# Editing a minibinder against a STAS/SEC14 domain-containing protein

The target was a STAS/SEC14 domain-containing protein from Thioclava sp. JM3.

Target sequence: MGEPSKMFTSILHVDPRVVAFDATGEITDQDYTDVLIPALEQAIETNGKARALIRFGEAFEDYTARAALDDAQFGLTHLSDFEKIAVATDTGWIHNGVALFAHLSPIPVRLFAGDQTDAAFVWLTEDT

Starting binder sequence: QSENERDFEELLNIIRKHVKNKKLRERVIKTLEEKFEKLKKAGDEKAQEKFIKEAAMRTYFYAQ

Modelled complex:
Amino acid sequence: MGEPSKMFTSILHVDPRVVAFDATGEITDQDYTDVLIPALEQAIETNGKARALIRFGEAFEDYTARAALDDAQFGLTHLSDFEKIAVATDTGWIHNGVALFAHLSPIPVRLFAGDQTDAAFVWLTEDT
Amino acid sequence: QSENERDFEELLNIIRKHVKNKKLRERVIKTLEEKFEKLKKAGDEKAQEKFIKEAAMRTYFYAQ
């Protein structure tokens, strides 16, 4: 018995430079501010910069507008604090938005299929 | 003021803060206001929210 718990759940991995989350259900601004942002801030504090994987898999339903706004505010403020960003998704509107951003981004951003987290981790752990 | 109207105001504030080119900023805001107003007149709350979410993602593009 319990509430649906976290909408961001950590993906098991070994590289301490990497913050990796699986997005499930409907992502709200609370999920972003309570889970994702603190994890990213801790990685930046510990390592100077962060590498991130966000997976939007089959259990992912949607983002609220407020979550999208919080994402934009944080990302635009902190983009230089990232080394590499991987997004794993089969969700078309996310894929297309990330693809456009990846093309223009001053930092490496790369797309993977929703079931390709192994490939994403290989790329995220490569030195640049 | 509805939740969508409040969220749309927040979207415009992000654009004002992060899009440095004044002409681009003004053009983007005007375009977004015109499109959002049409969605409000249509009364389509779901389309309003979808529009805001998609525009929030595009802020990364406008700020480059």

All structures and effects on binding described here were computed predictions, not measurements.

1. The first step changed the binder's glutamate 10 to isoleucine and phenylalanine 51 to leucine, and the design ranked better. In helix 1, Glu10 had touched target Leu69, while Ile10 lay against both Leu69 and Arg66. A branched hydrocarbon plausibly suited that leucine and the arginine's aliphatic stem. Position 51, in helix 3, had no lasting target contact before or after, but neither edit was tested alone, so neither could take the credit. Both were carried forward in the new parent, the design on which the next edits were made.

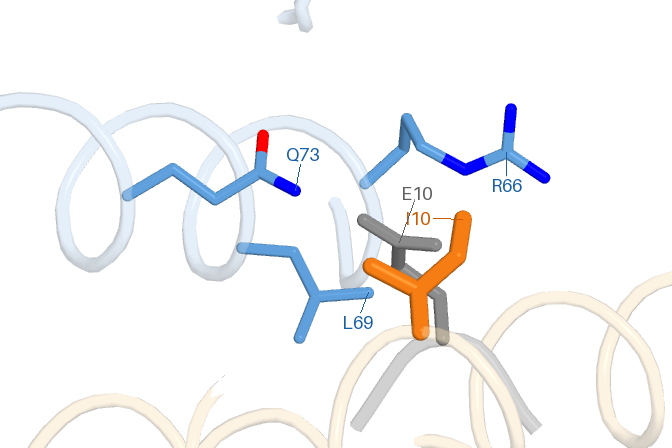
Glutamate 10 to isoleucine, with the old side chain gray, the new one orange, and target Arg66, Leu69 and Gln73 blue. Only one of the repeated predictions is pictured each time, with dashes for its possible hydrogen bonds; the discussion ignores those that don't recur across predictions.

2. Changing aspartate 7 to asparagine and isoleucine 14 to tyrosine, both in helix 1, gave a far poorer predicted binder. Neutral Asn7 made a hydrogen bond to target Arg66 where Asp7 had made a salt bridge. Tyr14 added a hydrogen bond to target Gln73, but binder Tyr60 lost its bonds to target Asp71. The missing charge, the added bulk or both may have been responsible, and neither edit was kept.

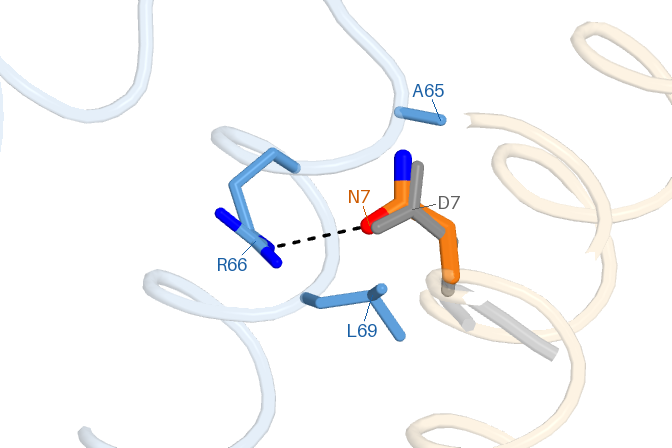
Aspartate 7 to asparagine, beside target Ala65, Arg66 and Leu69.

3. With histidine 18 to leucine, in helix 1, the modelled interaction got weaker. His18 had rested on target Leu76, and leucine reached Thr77 as well. The contacts did not explain the decline, and histidine stayed.

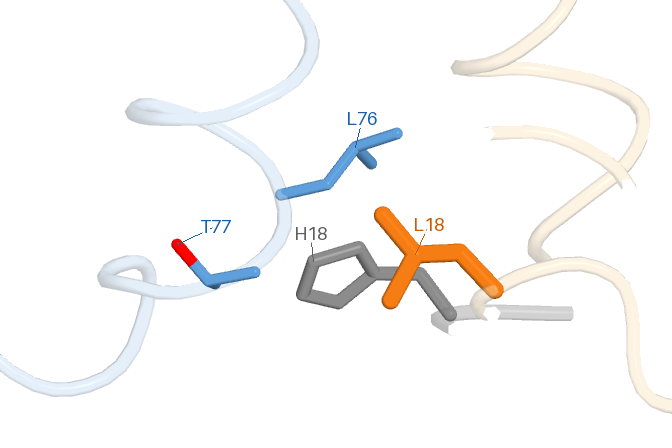
Histidine 18 to leucine, beside target Leu76 and Thr77.

4. Editing glutamate 3 to leucine left the ranking about the same. In the parent, Glu3 only grazed target Arg66 from the start of helix 1, and leucine found no stable partner, so there was probably little to lose. The parent was retained.

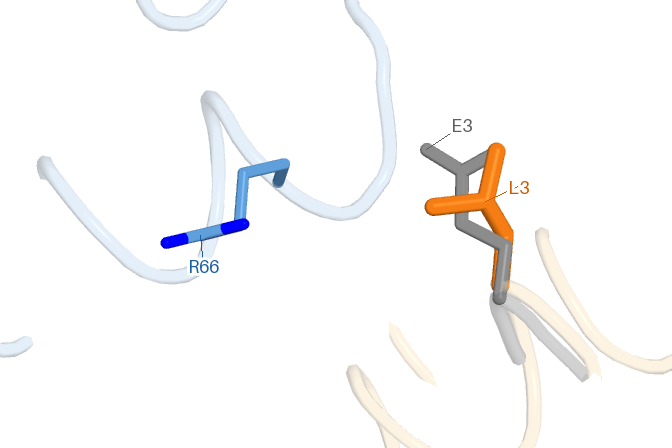
Glutamate 3 to leucine, with target Arg66.

5. The edit of histidine 18 to methionine ranked worse. Like leucine, methionine touched target Leu76 and Thr77, and this time binder Gln64 lost contact with target Leu104. The two hydrophobic replacements together suggested that histidine's polarity or ring shape suited this spot, and it remained.

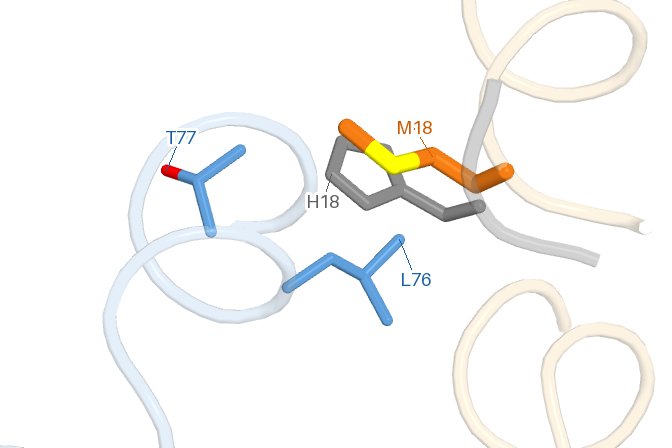
Histidine 18 to methionine, near target Leu76 and Thr77.

6. Isoleucine 10 to proline, together with lysine 53 to methionine, made the modelled interaction far weaker. The binder could no longer be placed reliably, so its new contacts were unknown. Proline tends to disrupt a helix, and methionine lacks the charge that let Lys53, in helix 3, form a salt bridge with target Asp62. Either could have done the damage, and both were discarded.

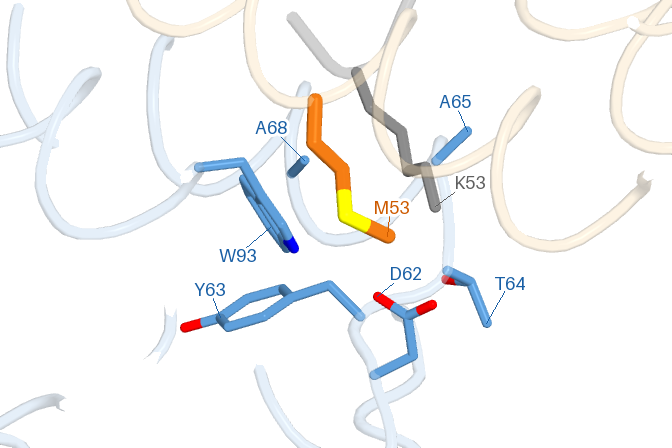
Lysine 53 to methionine, with target Asp62, Tyr63, Thr64, Ala65, Ala68 and Trp93.

7. Two helix 3 edits, glutamate 49 to tyrosine and alanine 63 to leucine, produced a poorer predicted binder. Both old residues had been at the fringe of the interface. Tyr49 now hydrogen-bonded to the backbone of target Ala65, and Leu63 settled against target Leu76. However, binder Ile10, Ile52 and Met57 lost contact with target Arg66, Ala65 and Gly97, respectively. Those losses may have outweighed the local gains, and the parent stood.

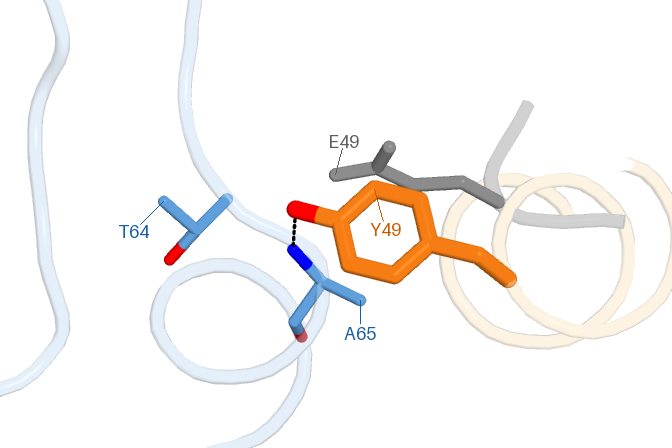
Glutamate 49 to tyrosine, beside target Thr64 and Ala65.

8. Changing phenylalanine 61 to valine, in helix 3, gave a better predicted binder. Phe61 had touched target Leu100 and Leu104, and valine kept both while adding Phe101. Binder Lys53, Met57 and Gln64 also gained contacts with target Ala68, Ile94 and Phe101, respectively. The compact side chain seemingly let the helix fit this hydrophobic patch more closely. Val61 joined Ile10 and Leu51 in the new parent.

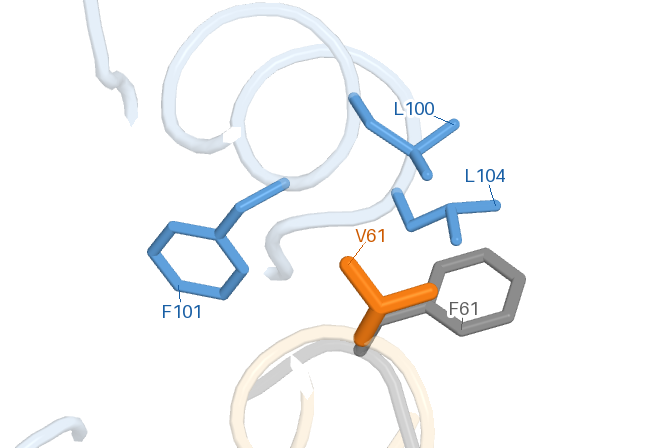
Phenylalanine 61 to valine, with target Leu100, Phe101 and Leu104.

9. The pairing of alanine 56 to tyrosine and tyrosine 60 to isoleucine ranked far worse, and no dependable binding arrangement emerged. In the parent's helix 3, Ala56 sat against target Ala68 and Leu69, probably leaving little room for a ring. Binder Tyr60 hydrogen-bonded to the side chain and backbone of target Asp71 while lying among Ala72, Gly75, Leu76 and Phe101. Isoleucine's side chain could not supply those bonds. Both edits were dropped.

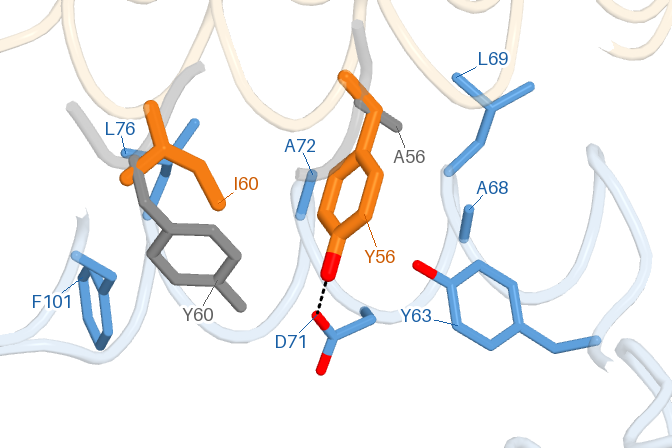
Alanine 56 to tyrosine and tyrosine 60 to isoleucine, among target residues including Ala68, Leu69, Asp71 and Phe101.

10. After lysine 53 to arginine and tyrosine 60 to glycine, the modelled interaction became much weaker. Arg53 preserved the salt bridge to target Asp62 and the backbone bond to Tyr63, though it traded Thr64, Ala65 and Ala68 for Trp93. Gly60 lost the bonds to target Asp71 and only brushed Leu76 and Phe101. Removing the tyrosine seemed the likelier cause, but this step did not isolate it. Neither edit was adopted.

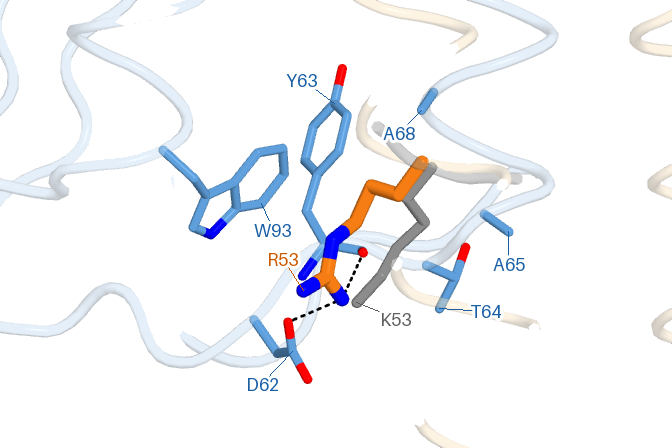
Lysine 53 to arginine, near target residues including Asp62, Tyr63 and Trp93.

11. Valine 61 to methionine ranked worse. Methionine still met target Leu100 and Leu104 but missed Phe101, and the neighboring contacts that had arrived with valine disappeared. This supported the idea that a short side chain fitted best, and Val61 stayed.

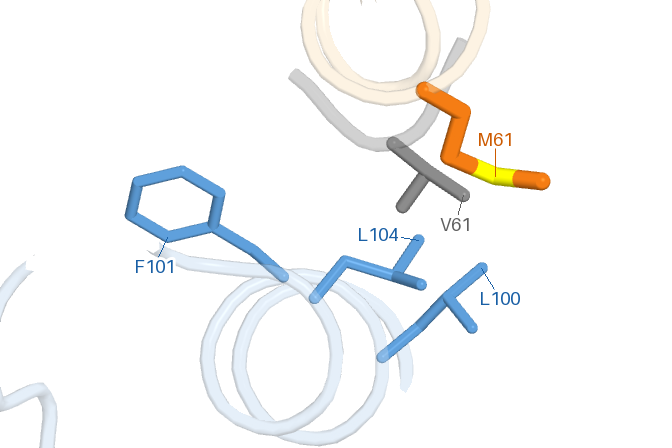
Valine 61 to methionine, beside target Leu100, Phe101 and Leu104.

12. The single edit of lysine 53 to histidine yielded a much poorer predicted binder. His53 touched target Tyr63, Ala68 and Trp93 but formed neither the salt bridge to Asp62 nor the backbone bond to Tyr63. Histidine is shorter and mostly uncharged, so lysine's reach and positive charge probably mattered. Lysine was kept.

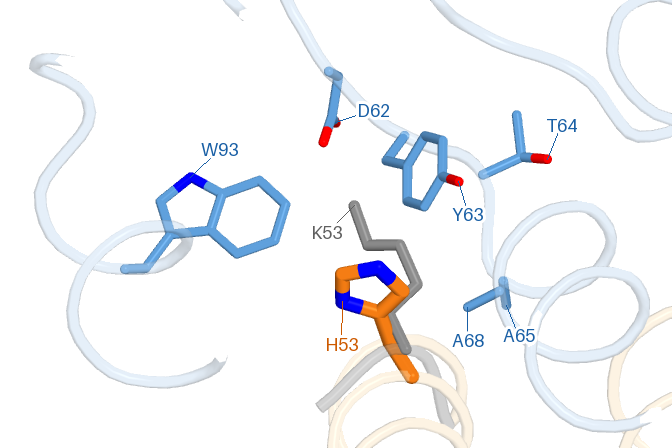
Lysine 53 to histidine, with target residues including Asp62, Tyr63, Ala68 and Trp93.

13. Lysine 17 to proline, combined with alanine 63 to valine, weakened the modelled interaction. Pro17 gave up a faint contact with target Thr77 and may have strained helix 1. Val63 met target Leu76 more fully than alanine had, but binder Tyr60 lost its bond to the backbone of target Asp71. The parent went on unchanged.

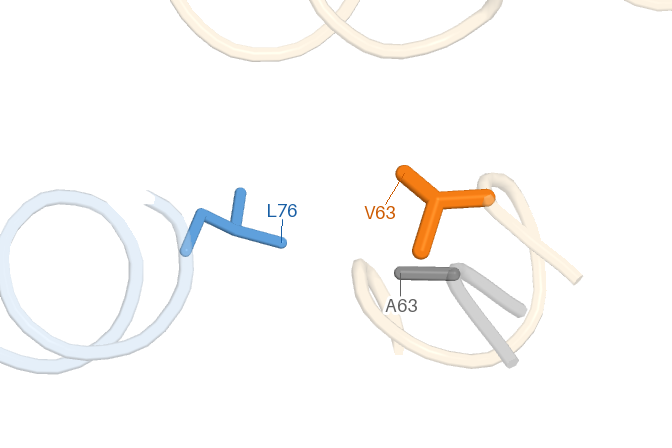
Alanine 63 to valine, beside target Leu76.

14. With alanine 56 to glutamate, the design ranked far worse. Its position on the target was too uncertain for contacts to be read. A longer, charged side chain was presumably hard to bury against the nonpolar target residues Ala68 and Leu69, so this spot appeared to need something small. Alanine remained.

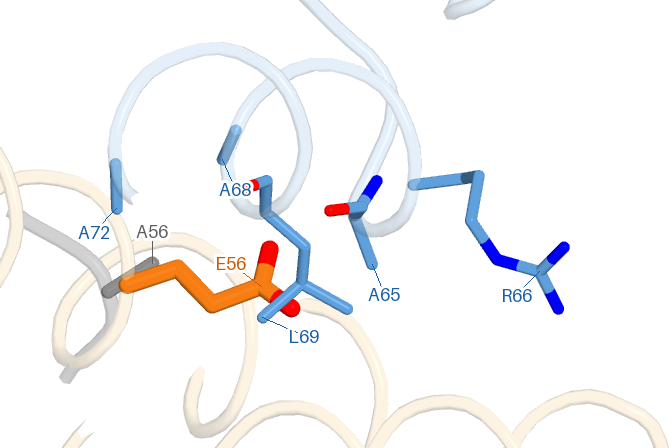
Alanine 56 to glutamate, laid onto the parent's pose, with target Ala65, Arg66, Ala68, Leu69 and Ala72.

15. Editing alanine 63 to valine and glutamine 64 to glutamate made a far poorer predicted binder. Here Val63, like alanine, only skimmed target Leu76. Gln64, in the terminal loop, had lain against target Phe101 and Leu104, whereas Glu64 held no steady contact, perhaps because its charge was unwelcome on that hydrophobic surface. Binder Tyr60 also lost its bond to the side chain of target Asp71. Both edits were set aside.

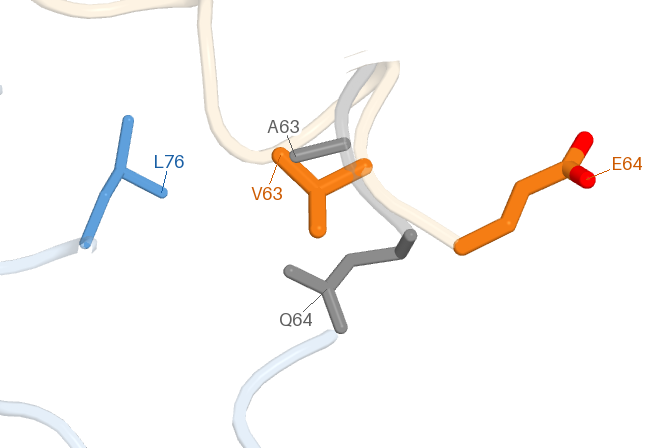
Glutamine 64 to glutamate and alanine 63 to valine, with the old binder laid onto the new pose near target Leu76.

16. Valine 61 to leucine ranked worse. Like phenylalanine and methionine, leucine contacted target Leu100 and Leu104 without Phe101, and binder Tyr60 lost its bond to the side chain of target Asp71. Hydrophobicity alone was apparently not enough, and the smaller valine was retained.

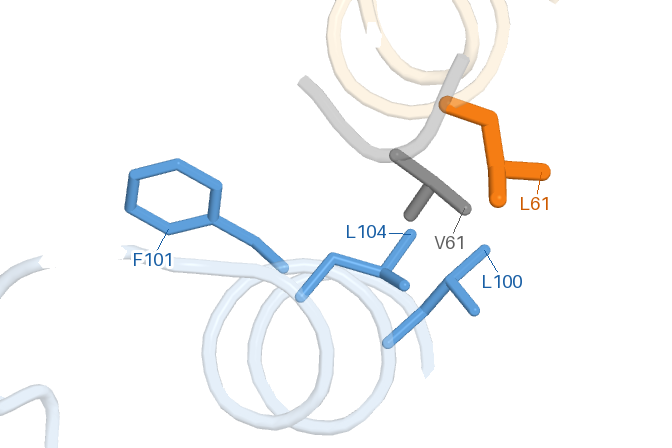
Valine 61 to leucine, near target Leu100, Phe101 and Leu104.

17. With leucine 11 to isoleucine and alanine 63 to leucine, the modelled interaction got weaker. Ile11, in helix 1, still touched target Leu69, and Leu63 leaned on target Leu76. Yet binder Ile14 lost target Leu69, and binder Tyr60 lost its bond to the backbone of target Asp71, suggesting a shifted fit. Neither edit was carried forward.

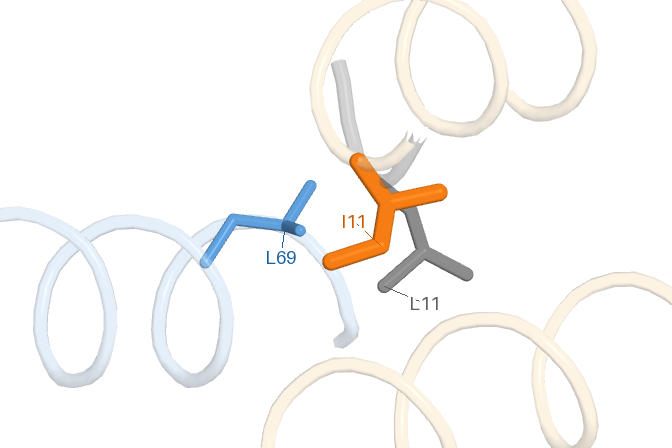
Leucine 11 to isoleucine, beside target Leu69.

The best design came from step 8 and carried glutamate 10 to isoleucine, phenylalanine 51 to leucine and phenylalanine 61 to valine. It ranked far better than the start, and its interface was predicted with confidence.

Final binder sequence: QSENERDFEILLNIIRKHVKNKKLRERVIKTLEEKFEKLKKAGDEKAQEKLIKEAAMRTYVYAQ

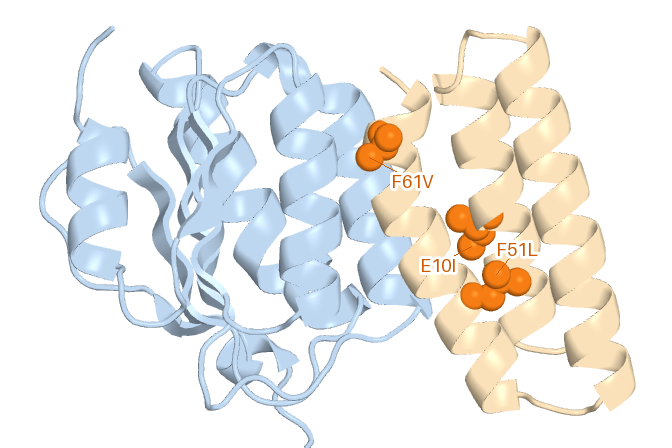
The whole final complex, with the target pale blue, the binder pale orange and the side chains that differ from the start as orange spheres.

Overall, the predictions favored a binder whose helix 3 combined polar anchors with a close hydrophobic fit. They preferred a long, positive lysine at 53 for target Asp62 and the Tyr63 backbone, and a tyrosine at 60 to bond with target Asp71 and fill the surface beside it. They also favored a small alanine at 56 against target Ala68 and Leu69, and a compact valine at 61 against target Leu100, Phe101 and Leu104. In helix 1, the best design surrounded target Leu69 with hydrophobic Ile10, Leu11 and Ile14, paired Asp7 with target Arg66, and kept His18 beside target Leu76.

The predictions disfavored glutamate at binder position 56, histidine at 53, larger side chains at 61, and leucine or methionine at 18. Helical prolines, extra bulk at 63 and a negative charge at 64 also looked best avoided, although that evidence, like the evidence for Asp7, Ile10 and Tyr60, came only from paired edits.